# Minibinder substitutions against a Kyrpidia copper amine oxidase N-terminal domain-containing protein

The target is a copper amine oxidase N-terminal domain-containing protein from Kyrpidia, possibly a single domain of it.

Target sequence: MFTAGRAAYRLNGVSIAMDVAPYIRDGRMMVPLRYAAEALGMNGEGIAWDERDQCGALTKGSLSAIFTAGSTRLIARGVAVTMDVAPELVNGRLMLPACWVGLALNGYTYWDESAQEAIITSQW

Starting binder: QRTITAIVPREPGKGFAARAESAEALPIAFMISNFAKEFPGSRELAKMDAEELKELFREFLEEEGLSDFSIEAEDEEDYIELTFTN

Modelled complex:
């Protein structure tokens, strides 16, 4: 569970510190690549960063997503799609739109109005 | 074939969720999710039954030029599951 402006998120009831706080851009919650992946149950092996191309790759089983800083082009499951917001580098971290991460990796992303939190989960 | 699975929770404020079962369905899943969040909103969706939800999304998809999608709805204990297929 992610909150804009808070440098921590909750994973299964446990608060985990982040070195970059999530924020809202163009109506989308932007979250750090590593922590979005961890929220979907990935433990680092499916996460890659390419400094030359400025892109982050996420792989979860047969599902894949490549996000590129400054580009709305997402390569999801081998197919190019256009996002409504571009990923950004902030303090050396690739910030990704949470909703697109969820869609690309077959997770559920939603807004919890009562808690005022963005939620990414692999199960309903 | 493009298939999208969506969840409409019965608990107000839980929010609409969708997933694309194929990469080609990703833009459509995003479009449906945006519609559900902005108009009529997740709280209003929680009040609708399966047939009302099917009609709502059918009208939306027809307006977007996507009238070749079929919509199925299944009542579950805590949510309604919608399946969009073309």

All structures and binding outcomes here are computed, not measured.

Variant 1. L26I changes a leucine in the binder's first helix that packs against target L103. The variant is predicted to bind better and becomes the template. I26 touches target W100 as well as L103, so its branched shape probably fits this hydrophobic patch more fully.

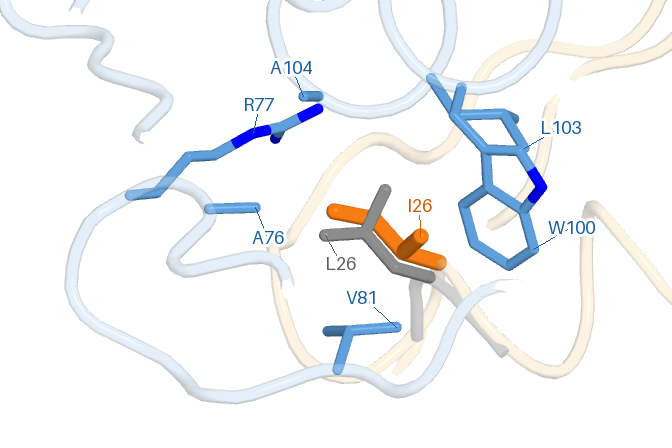
L26I near target W100 and L103, with the old side chain in gray, the new one in orange and target residues in blue. Here and below, any dashes link polar atoms that lie close in one sampled model; some don't hold up in repeat predictions, and the text doesn't count them.

Variant 2. G15V, R19Q, I26L and S42R are made together. In the template, G15 pairs backbone to backbone with target W111, R19 contacts target N106, G107 and Y108, I26 rests on W100 and L103, and S42 hydrogen-bonds to target E113. The modelled interface deteriorates. The binder sits differently, with V15 and R42 making no lasting contact, Q19 on target A80 and L26 on target V79 and V81. Several anchors go at once, so none can be singled out.

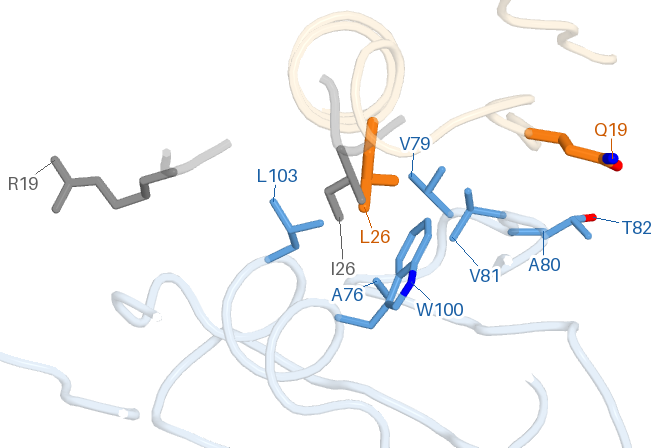
I26L and R19Q with target V79, A80, V81, W100 and L103.

Variant 3. I7L, A18L, A29G and F30N alter both strand and helix positions. Binder I7 packs against target Y108 and W124, A18 and A29 graze target L103, and F30 lies against target R28, D84, W100 and L103. The variant ranks far worse, and no reliable bound arrangement emerges. Replacing a large aromatic ring with a small polar group is a plausible cause, though glycine could also weaken the helix.

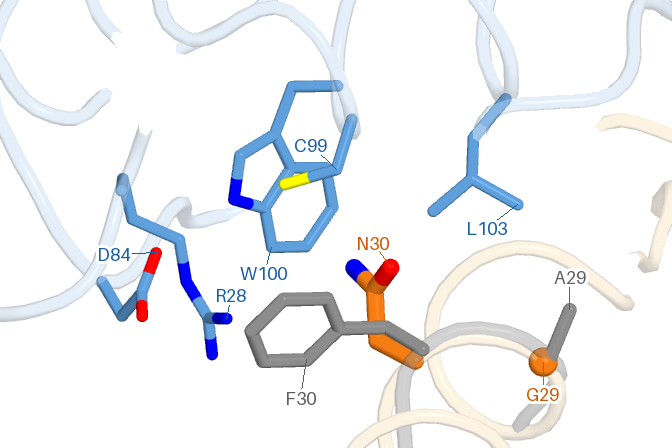
F30N and A29G overlaid on the template's pose, with target R28, D84, W100 and L103.

Variant 4. D75E lengthens an acidic residue in the binder's third strand that has no stable contact with the target. Predicted binding is essentially unchanged, and the template stays. E75 keeps the charge and is likewise clear of the interface.

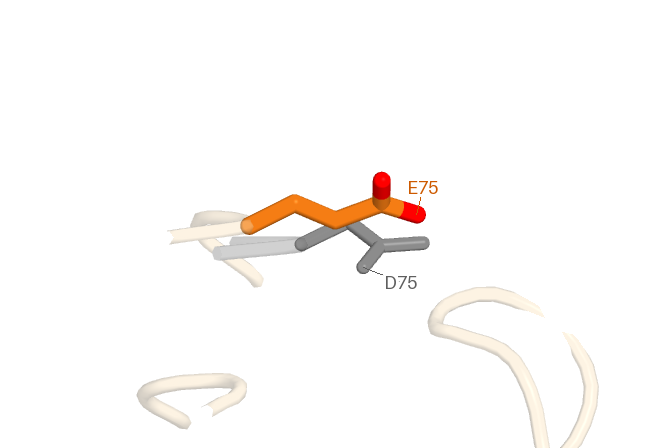
D75E, with no target residue close enough to draw.

Variant 5. A20I enlarges a residue in the binder's second strand whose backbone hydrogen-bonds to target R77. This substitution is expected to hurt. The backbone bond moves to target N106, and binder A23 gains contact with target A76, suggesting that the extra bulk nudges this segment into a less favorable position.

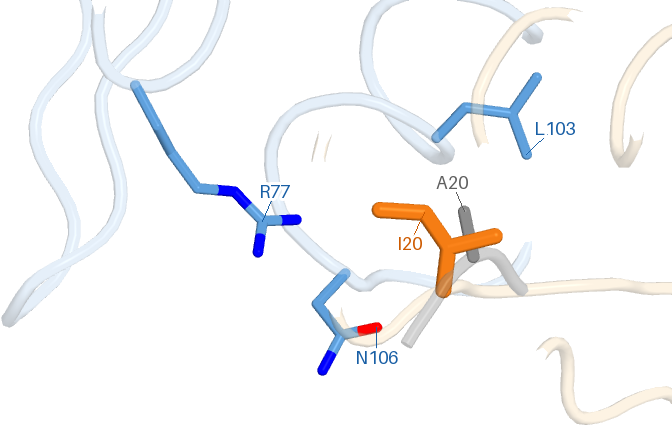
A20I with target R77, L103 and N106.

Variant 6. G13D, A20I, A23L and R43Y are combined. Binder G13 shares a backbone hydrogen bond with target E113, A20 bonds to R77, A23 packs against target R77 and V79, and R43 forms a salt bridge with E113. Predicted binding is far worse. D13 and Y43 lose hold of the target, I20 meets L103, and L23 lies on A76 and R77. New hydrogen bonds form to target Y108 and T109, but binder N34 loses its bond to target R28. Crowding near R77 and the lost E113 contacts may both contribute.

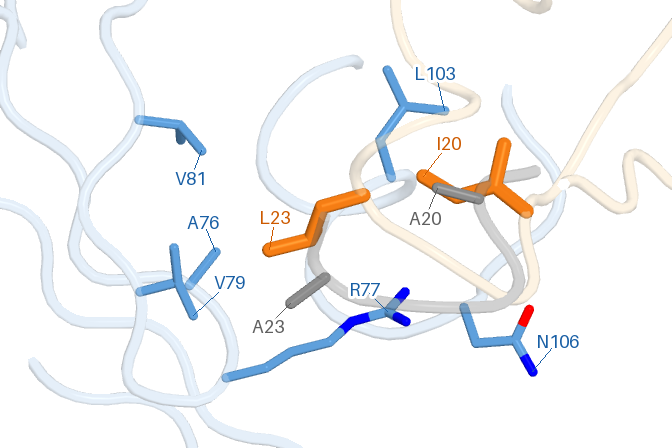
A23L and A20I with target A76, R77, V79 and L103.

Variant 7. A18P puts proline in the binder's second strand, where alanine only brushes target L103, G107 and Y108. The variant ranks about level with the template and is not kept. P18 brushes the same residues plus target T109, so the ring seems to be tolerated without adding much.

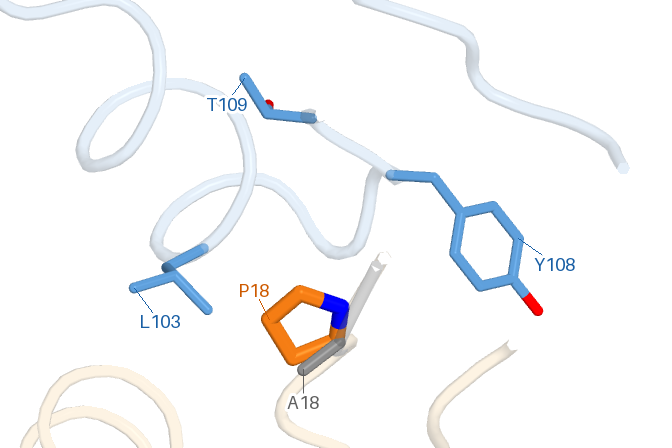
A18P with target L103, Y108 and T109.

Variant 8. K37Q removes a positive charge in the binder's first helix that sits near the similarly charged target R28. The modelled interface is no better or worse, so K37 stays. Q37 makes no lasting contact, and any repulsion from the flexible lysine was probably minor.

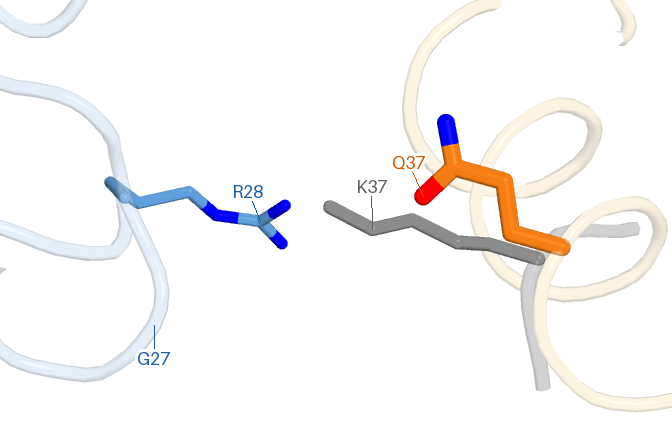
K37Q with target G27 and R28.

Variant 9. R2E, F16M, A18P and F39A come as a set. Binder R2 and F39 have no stable target contact, F16 grazes target T109 and Y110, and A18 lightly touches the L103 region. The modelled interface improves, and all four enter the template. P18 now packs against L103, while the other three add no contacts. Binder R19 gains hydrogen bonds to target Y108 and the N106 backbone, and binder K14 trades a salt bridge with target D112 for packing on Y110. The strand may be better seated, but A18P alone made no difference and no single substitution can take the credit.

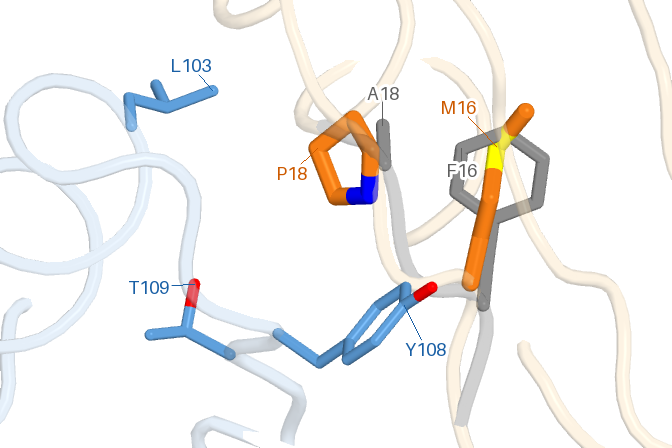
A18P and F16M with target L103, Y108 and T109.

Variant 10. E24L and I26V both lie in the binder's first helix, where E24 skims target V79 and I26 packs against W100 and L103. Together they are expected to hurt. L24 packs on V79 and V26 keeps both partners, but binder K14 leaves Y110, and hydrogen bonds from binder R19 to the N106 backbone and R43 to target S114 disappear. Valine may fill the patch less well, although its effect cannot be separated from that of L24.

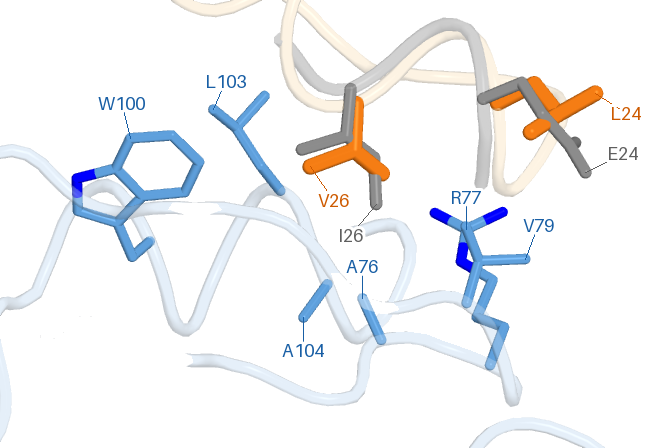
I26V and E24L with target V79, W100 and L103.

Variant 11. S22E adds a negative charge to a binder loop position that is in marginal contact with target R77. The ranking hardly moves, and the template is retained. E22 forms no salt bridge with the arginine, perhaps because it stays in solvent, and binder F30 loses a contact with target C99.

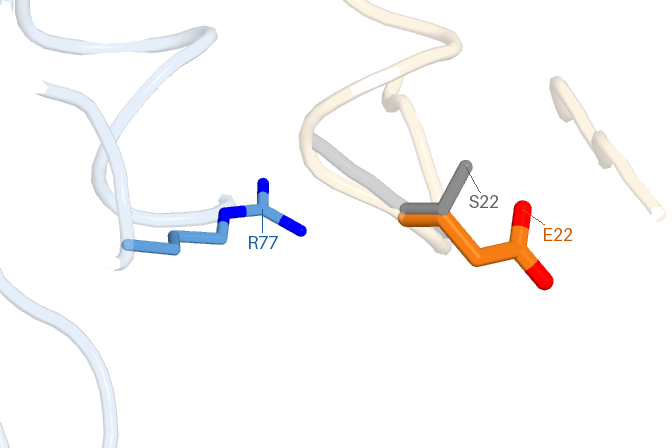
S22E beside target R77.

Variant 12. E24A, A29V, R43F and Y79V are introduced together. Binder E24 and A29 lightly touch target V79 and L103 respectively, R43 bonds to target E113 and S114, and Y79 packs against target W124. The variant is predicted to bind far worse. A24 loses contact, while V29 packs on L103, F43 on E113 and V79 on W124. Binder K14 returns to D112, and the bonds from binder G15 to W111 and R19 to the N106 backbone vanish. The new nonpolar contacts apparently cannot offset the lost polar ones.

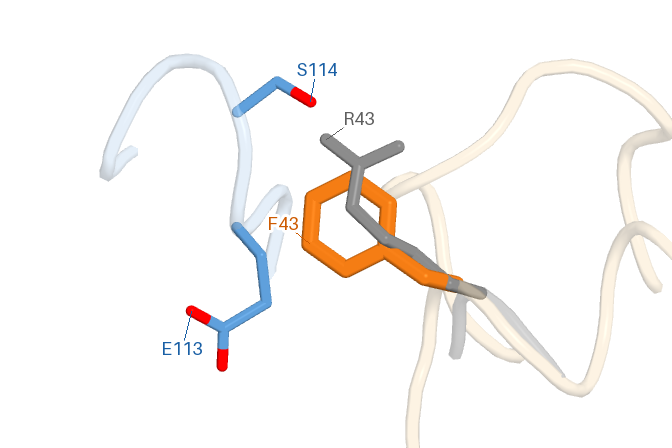
R43F with target E113 and S114.

Variant 13. P27I replaces a proline in the binder's first helix that rests on target V81. The modelled interface deteriorates sharply. Although larger, I27 makes only glancing contact with V81, and binder A23 and F30 come away from target V79 and D84. Proline's compact ring and restricted backbone probably let the helix lie close to the target.

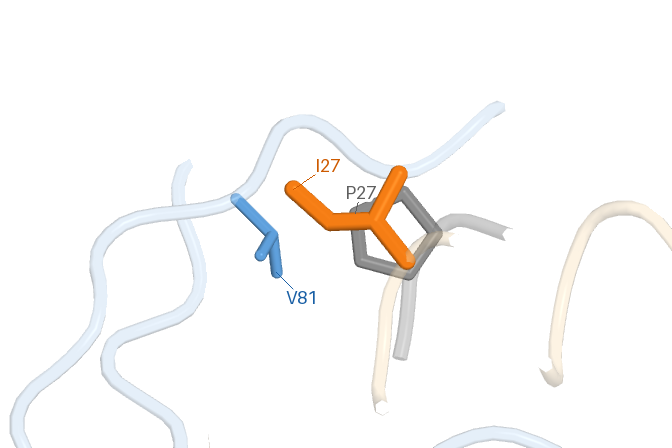
P27I beside target V81.

Variant 14. A23E and I26R add charges to the binder's first helix, at positions that pack against target R77 and V79, and W100 and L103, respectively. The pair ranks far worse, with no dependable pose. Burying charges against this largely hydrophobic surface is likely to be costly, even with R77 nearby.

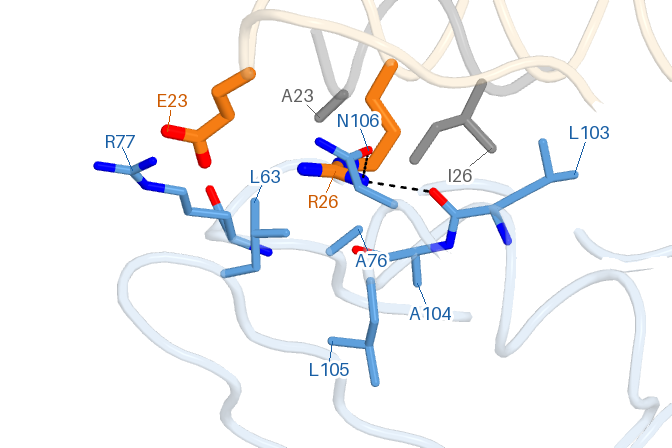
I26R and A23E with target A76, R77, L103 and A104.

Variant 15. E21Q and D75E change a binder loop residue that just reaches target R77 and a strand residue away from the interface. The variant is predicted to bind better and becomes the template. Q21 still only grazes R77 and E75 remains out of contact, while binder R19 gains packing on G107 and R43 loses its salt bridge to E113. D75E alone was neutral in an earlier template, which hints at E21Q, but the contacts do not explain the gain.

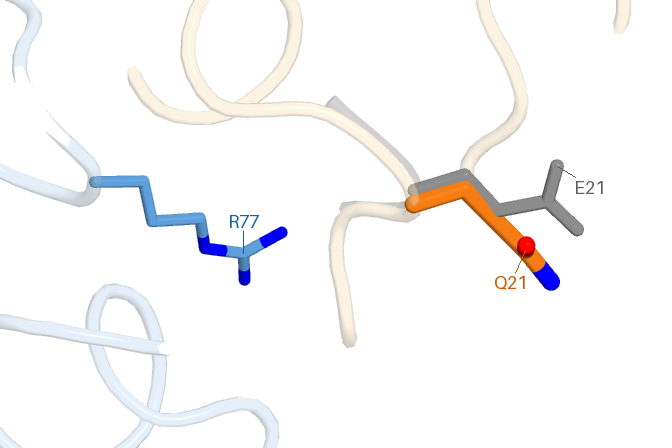
E21Q beside target R77.

Variant 16. G13N, M16Y, P18R and F30I are applied together. Binder G13 bonds to the E113 backbone, M16 grazes target T109 and Y110, P18 packs on L103, and F30 spans target R28, D84, W100 and L103. The set is expected to hurt considerably. N13, Y16 and R18 keep their partners, with N13 adding target S114 and R18 bonding to T109. I30 holds W100 and L103 and reaches V81, but gives up R28 and D84. Binder P9 also leaves W124, and R19 loses its bond to Y108. The missing aromatic ring is a reasonable suspect, though untested alone.

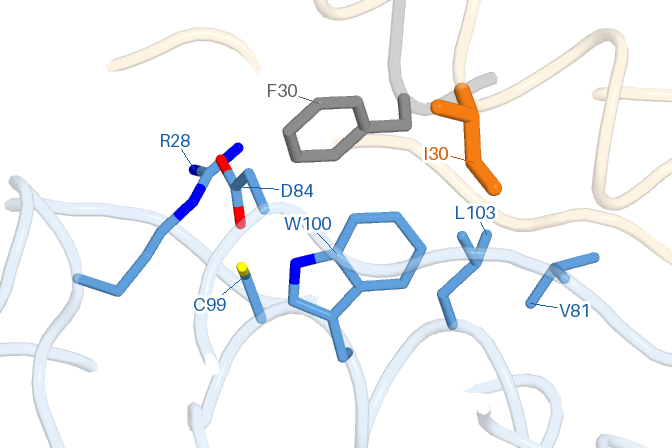
F30I with target R28, V81, D84, W100 and L103.

The best design is variant 15, which carries R2E, F16M, A18P, E21Q, L26I, F39A and D75E. It ranks far better than the starting binder, and its interface is predicted with confidence.

Final binder: QETITAIVPREPGKGMAPRAQSAEAIPIAFMISNFAKEAPGSRELAKMDAEELKELFREFLEEEGLSDFSIEAEEEEDYIELTFTN

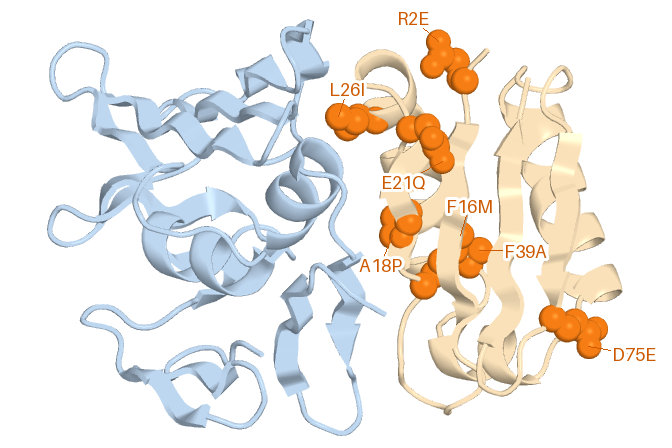
The final complex, with the target in pale blue, the binder in pale orange and side chains that differ from the start as orange spheres.

The predictions favor a binder helix that fits closely over the target's hydrophobic patch. That means isoleucine at binder position 26 against W100 and L103, and proline at 27 against V81, both supported by single substitutions. A small residue at 23 and phenylalanine at 30 also appear preferred, though both positions were changed only in combinations. Binder N34 adds a hydrogen bond to target R28.

Alongside the helix, the favored design uses G13 and G15 for backbone bonds to target E113 and W111, a small A20 for the bond to R77, and the long, polar R19 to engage target N106 through Y108. Binder I7, P9, A17 and Y79 supply nonpolar packing across target Y108, Y110 and W124. The predictions discourage extra bulk at 20 or 27, charges on the helix's packing face, and combinations that remove F30 or the backbone bonds. Changing peripheral charges at 22 or 37 is expected to do little.